The target was a protein containing a HicB-like antitoxin domain, of the kind found in toxin-antitoxin systems. Its binding site was a largely helical, glutamate-rich surface bordered by a strand and a loop, and the binder was a nanobody. All structures and changes in binding described here were predicted by a computational model, and none was measured.

Target sequence: MSTFTAVLHKEDDTYVAECPEVGTVSQGKTIEEAVSNLKEATELYLEEFPLTKKKRAILTTFEVSSVATS

Starting nanobody, numbered sequentially rather than by an antibody scheme: QVQLVESGGGVVQAGGSLRLSCAASGSTFTIFAYAWYRQAPGNVRRLVAAIAVDDGETNYEDSVRGRFTISRDNAENTVSLQMNSLKPEDTAIYYCNVKFFNPRSGLYGKSWGQGTQVTVSS

The two are predicted to dock like this:
């Protein structure tokens, strides 16, 4: 059992989820659905393309000056 | 769902070649990976070769690397496996596999072919 990261954003009425460790992407109408679909996509991909040790993801944040324009 | 039709299996002498083919059809879907698996008698089904649709990345079982080549035709939704320098240990039932995404539902899935027998005689 391995733990993976899901990063989500909303586009219109749909959540888009990405797994940065693998590069898989999914969609769903709820956060839970998008993550469930991401899990399936990631598991299917890893069946044939296992991770190498060099595909580690690092999650971080940063600030930008353009936040005031929205 | 996605239906798969395999072809190209048969009997061949050691050192020979075969080309397997698999065509995918069905309702709306986007294939993101093709693969060939094989199962020898008394063994589990194992990956032989896979190819990712978006970037063409391939993965081969060590025992077939350099002898087998997986390729795809995106326009025809087909995958092929060129098998050269065949050995008796390559004898197995070969199965086509696709991994797909339905862009309307956002759901992922996979589909298997019925299998095609490859027999390599010495």
């Amino acid at each position: 059992m391995s733990t993976f990261t899901a990063v989500l954003h909303k586009e219109d009425d749909t959540y888009v989820a990405e797994c940065p460790e693998v590069g898989t992407v999914s969609q769903g109408k709820t956060i839970e659905e998008a993550v469930s679909n991401l899990k399936e996509a990631t598991e299917l991909y890893l069946e044939e393309f296992p991770l190498t040790k060099k595909k580690r993801a690092i999650l971080t944040t940063f600030e930008v000056s353009s936040v005031a324009t929205s | 769902q996605v239906q798969l039709v395999e072809s190209g299996g048969g009997v061949v002498q050691a050192g020979g070649s075969l080309r397997l083919s698999c065509a995918a059809s069905g309702s709306t879907f986007t294939i993101f990976a093709y693969a060939w698996y094989r199962q020898a008698p008394g063994n589990v089904r194992r990956l032989v070769a896979a190819i990712a649709v978006d970037d063409g990345e391939t993965n081969y079982e060590d025992s077939v690397r350099g002898r087998f080549t997986i390729s795809r035709d995106n326009a025809e939704n087909t995958v092929s496996l060129q098998m050269n320098s065949l050995k008796p240990e390559d004898t197995a039932i070969y199965y086509c596999n696709v991994k797909f995404f339905n862009p309307r539902s956002g759901l992922y899935g996979k589909s298997w072919g019925q299998g095609t027998q490859v027999t390599v005689s010495s």

Initially, the nanobody's CDR2 gathered around target Phe49, while Ala35 of CDR1 and framework residues Tyr37 and Leu47 met target Glu48. CDR3 ran along the helix from target Asn37 to Glu48. Each step modified the parent sequence, meaning the best design so far.

The first step, A52S in CDR2, performed on a par with the parent in silico. Serine rested against target Phe49 as alanine had, and its hydroxyl brought no apparent benefit. Ala52 was retained.

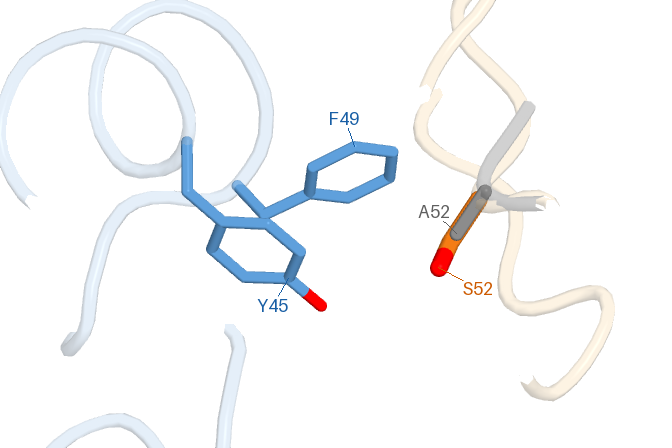
A52S beside target Tyr45 and Phe49, with the old side chain gray, the new one orange and target residues blue. Dashes in these pictures mark polar contacts in a single prediction; some don't hold up in repeat predictions, and the text doesn't count them.

The combination of E57R in CDR2 and Y108H in CDR3 outperformed the parent in silico and replaced it. Arg57 preserved the contact with target Phe49, and its positive charge may have suited the acidic site. Tyr108 had hydrogen-bonded to the target's Val25 backbone and touched Ser26, Glu40 and Ala41. His108 kept Glu40 and Ala41, reached Asn37 and formed a backbone hydrogen bond to Glu40. Either substitution could have supplied the gain.

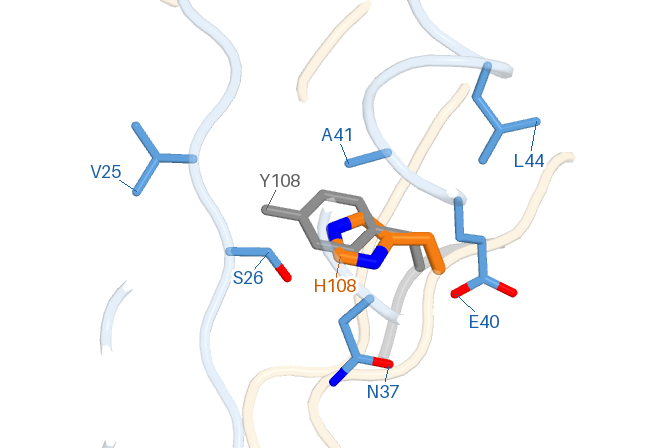
Y108H with target Val25, Ser26, Asn37, Glu40, Ala41 and Leu44.

With K99W in CDR3, the design underperformed severely in silico and was discarded. Lys99 had laid its hydrocarbon stem against target Leu44 and formed salt bridges with Glu47 and Glu48. Tryptophan is bulky and uncharged, and the model could no longer place the nanobody reliably, suggesting that this charge pairing mattered.

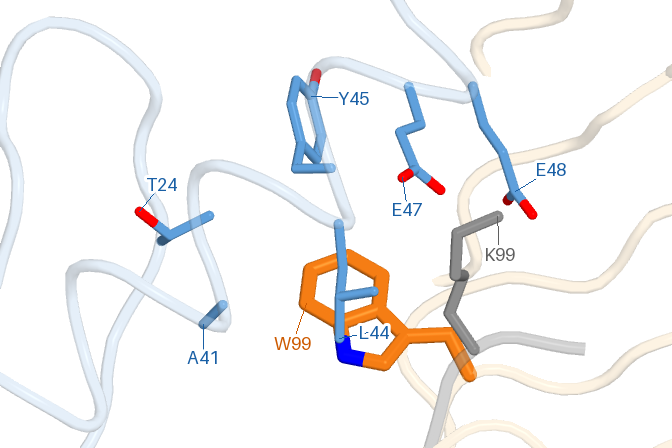
K99W with target Leu44, Tyr45, Glu47 and Glu48.

T58D in CDR2 left performance in silico essentially unchanged. Both threonine and aspartate only grazed target Phe49, so the added charge probably lay too far out to matter. The parent stood.

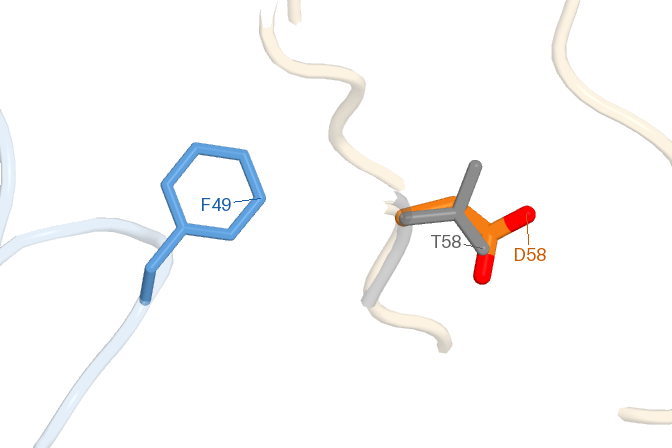
T58D near target Phe49.

Pairing A33Y in CDR1 with K99N produced a variant that underperformed by a wide margin in silico. No dependable binding geometry emerged, and the pair was dropped. Asparagine lacked the reach and charge for lysine's salt bridges, while tyrosine may have crowded a position where alanine had just brushed target Glu48 and Phe49.

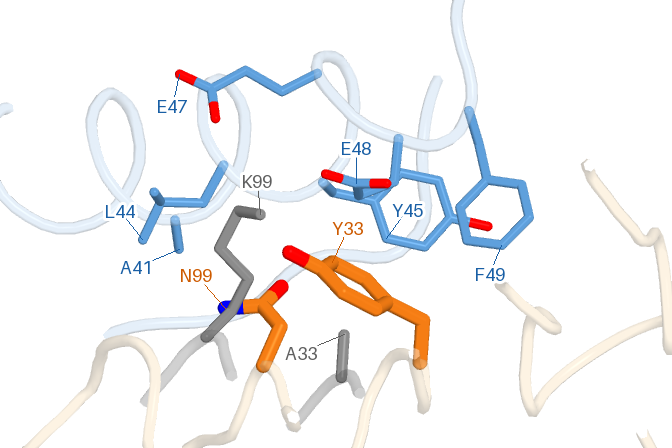
K99N and A33Y with target Leu44, Glu47, Glu48 and Phe49.

F32P in CDR1 heavily underperformed the parent in silico and was rejected. Phe32 had covered target Leu44 and Tyr45, a hydrophobic patch well suited to an aromatic ring. Proline removed that ring and restricted the backbone, either of which could explain why the modelled complex became uncertain.

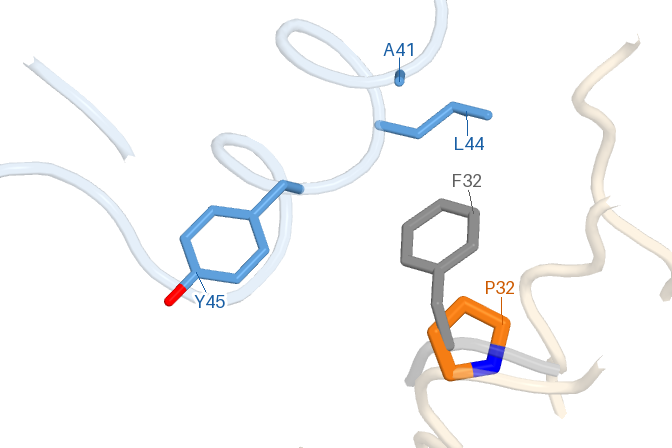
F32P with target Ala41, Leu44 and Tyr45.

The CDR3 substitutions G106L and L107P together underperformed in silico and were not kept. Gly106 had made a backbone hydrogen bond to target Asn37, whereas leucine found no lasting contact. Pro107 sat more closely against target Glu40 than leucine had, but the nanobody's His108 lost Asn37. The pair may have bent the loop away from that part of the helix.

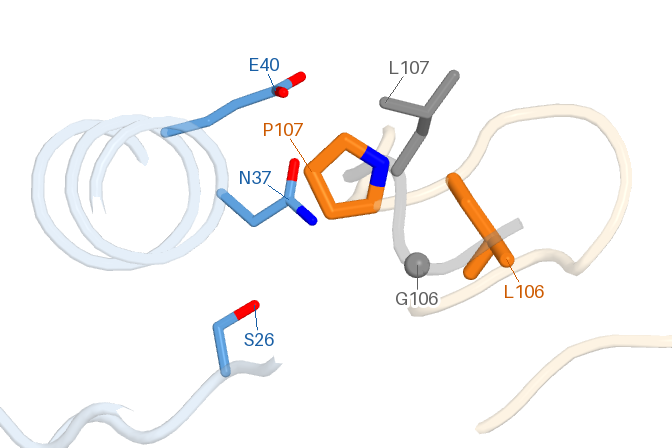
G106L and L107P with target Ser26, Asn37 and Glu40.

Next, G109S in CDR3 outperformed the parent in silico and was carried forward. Serine, like glycine, only skimmed target Leu44, so the contacts did not explain the gain. A less flexible backbone might have steadied the loop.

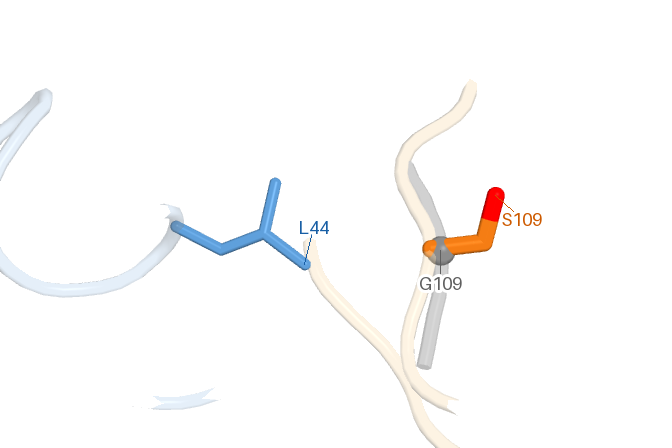
G109S near target Leu44.

A variant carrying Y34G in CDR1 and N97K at the base of CDR3 underperformed drastically in silico and was set aside. Both original residues had been only marginally in touch with target Glu48, yet the variant had no credible docked arrangement. Removing a ring or introducing a long, charged side chain may have disturbed the nanobody's own structure.

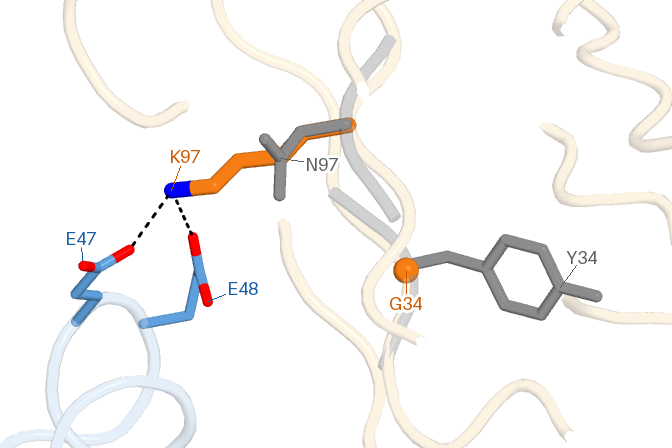
N97K and Y34G with target Glu47 and Glu48.

Y34F combined with A52L roughly matched the parent in silico and was not adopted. Phenylalanine kept the ring but lost tyrosine's faint contact with target Glu48. Leu52 extended beyond target Phe49 to Tyr45, while the nanobody's Phe32 lost Tyr45, so one hydrophobic contact seemed to replace another.

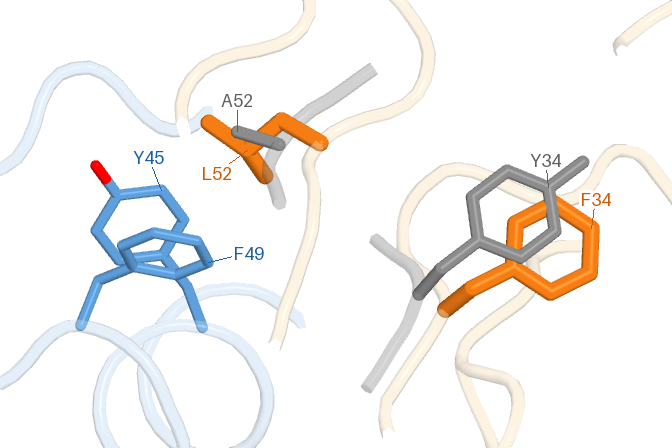
A52L and Y34F with target Tyr45 and Phe49.

When A52L was instead paired with S109Y, performance in silico again held level, and the parent remained. Leu52 once more gained target Tyr45 as Phe32 lost it. Tyr109, despite its size, came no closer to a firm contact with target Leu44 than serine had.

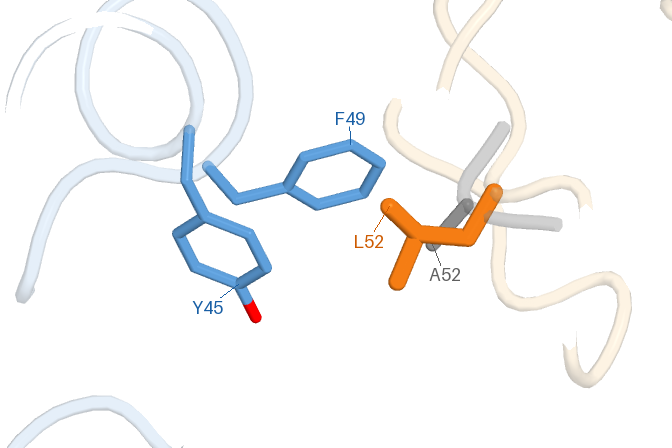
A52L with target Tyr45 and Phe49.

A50V in CDR2 underperformed markedly in silico and was abandoned. Valine still met target Glu48 and Phe49, but the nanobody's Ala35 lost Glu48 and its Phe32 lost Tyr45. In CDR3, Pro103 and Ser105 gained backbone hydrogen bonds to target Gln27 and Asn37, respectively. The branched side chain apparently shifted the whole nanobody, at a cost that these bonds did not repay.

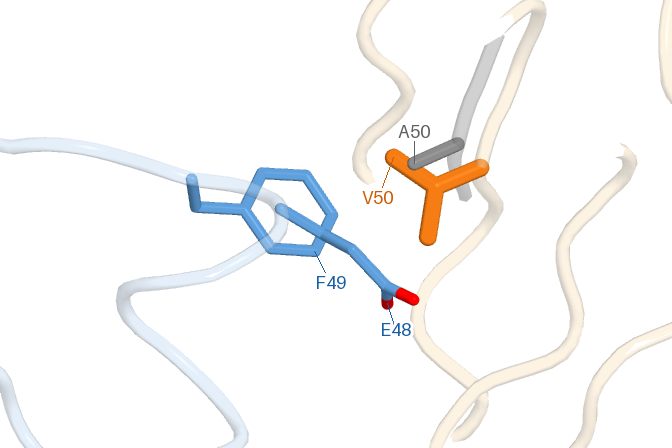
A50V against target Glu48 and Phe49.

Introducing A33D and A35R into CDR1 gave a design that greatly underperformed in silico. It could not be positioned with confidence and went no further. Ala35 had fitted against target Glu48, with Ala33 at the fringe of Glu48 and Phe49. Arginine may have been too large despite its complementary charge, and aspartate may have been repelled by the glutamate.

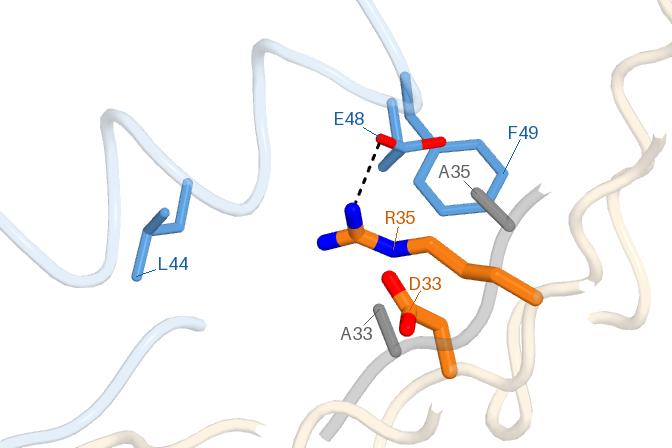
A35R and A33D with target Leu44, Glu48 and Phe49.

K99Y with S109I also underperformed sharply in silico, leaving the parent in place. No trustworthy complex was predicted. Position 109, at the edge of target Leu44, had tolerated tyrosine in an earlier pair, so losing the Lys99 salt bridges to target Glu47 and Glu48 was the likelier cause.

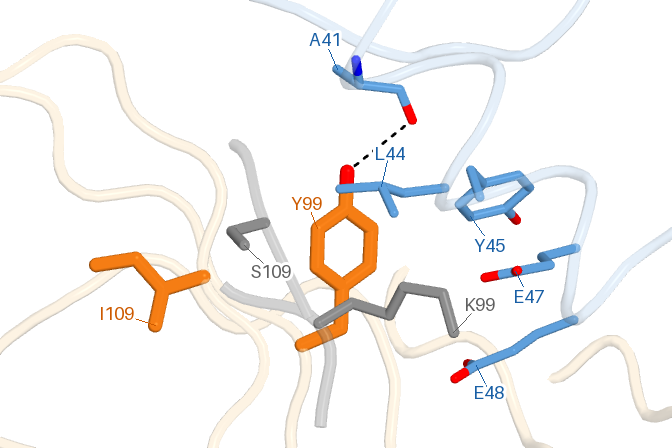
K99Y and S109I with target Leu44, Tyr45, Glu47 and Glu48.

The CDR3 pair S105T and G106Y outperformed the parent in silico and became the new parent sequence. Thr105, like serine, stayed at the margin of target Glu33 and Asn37. Gly106 by then only brushed Asn37, whereas tyrosine lay against both Gln27 and Asn37. A flat, polar ring plausibly suited these amide side chains, although its effect was not separated from that of S105T.

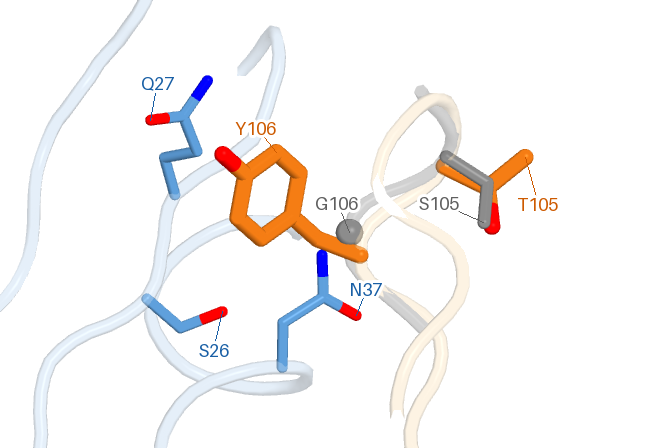
G106Y and S105T with target Ser26, Gln27 and Asn37.

Combining K99L with the reversion Y106G yielded a variant that underperformed substantially in silico and was rejected. Leu99 touched target Leu44 and Tyr45 but could not form salt bridges, and glycine gave up tyrosine's close fit with Gln27 and Asn37. The nanobody's Phe32 lost Leu44, and its His108 lost Asn37 and the hydrogen bond to Glu40. New contacts from binder Ala33 to Phe49 and from Lys110 to Glu48, the latter a salt bridge, evidently did not compensate.

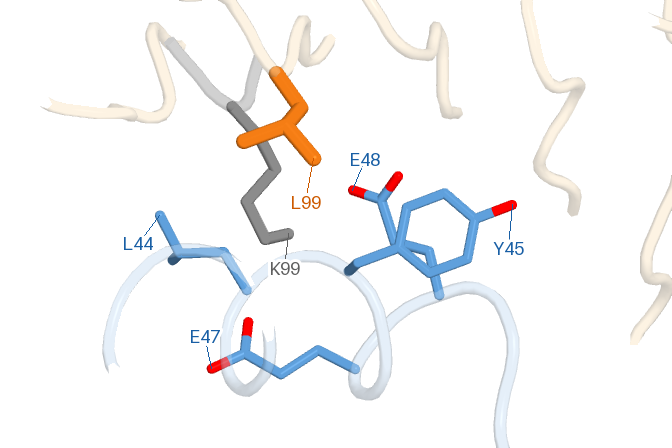
K99L with target Leu44, Tyr45, Glu47 and Glu48.

In CDR3, S109L together with K110N underperformed the parent by a long way in silico and was not retained. Lys110 had leaned on target Leu44 and formed a salt bridge with Glu47. Asn110 lost that bridge and, like Leu109, scarcely reached Leu44. The nanobody's Tyr106 gained target Gly28, but it and His108 both lost Asn37, and Phe32 lost Tyr45. Removing the charge probably loosened the interface, though leucine may have contributed.

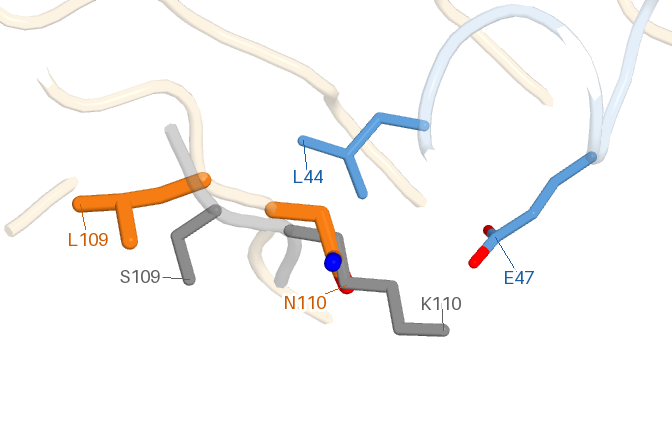
K110N and S109L with target Leu44 and Glu47.

The best design overall carried E57R, S105T, G106Y, Y108H and G109S. It far outperformed the starting nanobody in silico, with moderate confidence in its predicted interface.

Final sequence: QVQLVESGGGVVQAGGSLRLSCAASGSTFTIFAYAWYRQAPGNVRRLVAAIAVDDGRTNYEDSVRGRFTISRDNAENTVSLQMNSLKPEDTAIYYCNVKFFNPRTYLHSKSWGQGTQVTVSS

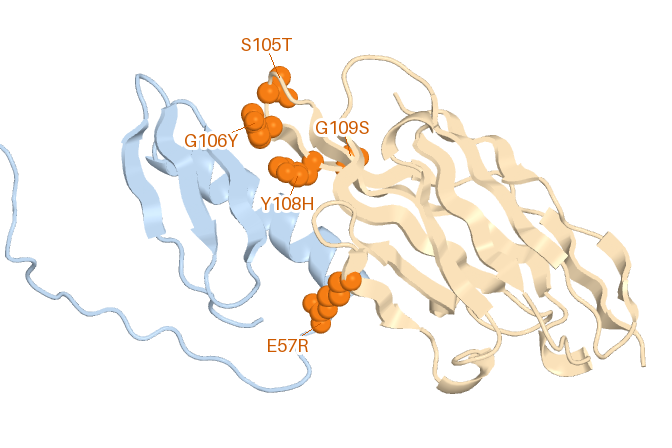
The final complex, with the target pale blue, the nanobody pale orange and side chains that differ from the start as orange spheres.

For this target, the predictions favored long, positively charged side chains at binder positions 99 and 110, lying across target Leu44 and pairing with its Glu47 and, for Lys99, Glu48. They favored an aromatic ring at position 32 over target Leu44 and Tyr45, and small residues at 35 and 50 beside target Glu48. The nanobody's Tyr37 and Asn59, never varied, supplied hydrogen bonds to that glutamate. Around target Gln27, Asn37 and Glu40, the preferred designs carried polar rings, Tyr106 and His108, while Arg57 lay against target Phe49. Each of these arrived with a second substitution.

Positions 52, 58 and 109 appeared more tolerant, although serine was favored over glycine at 109. The predictions argued against removing either lysine, adding bulk at 50 or placing proline at 32. They also disfavored, in combinations, large or charged residues at 33 and 35, glycine at 34 with lysine at 97, and leucine at 106 with proline at 107.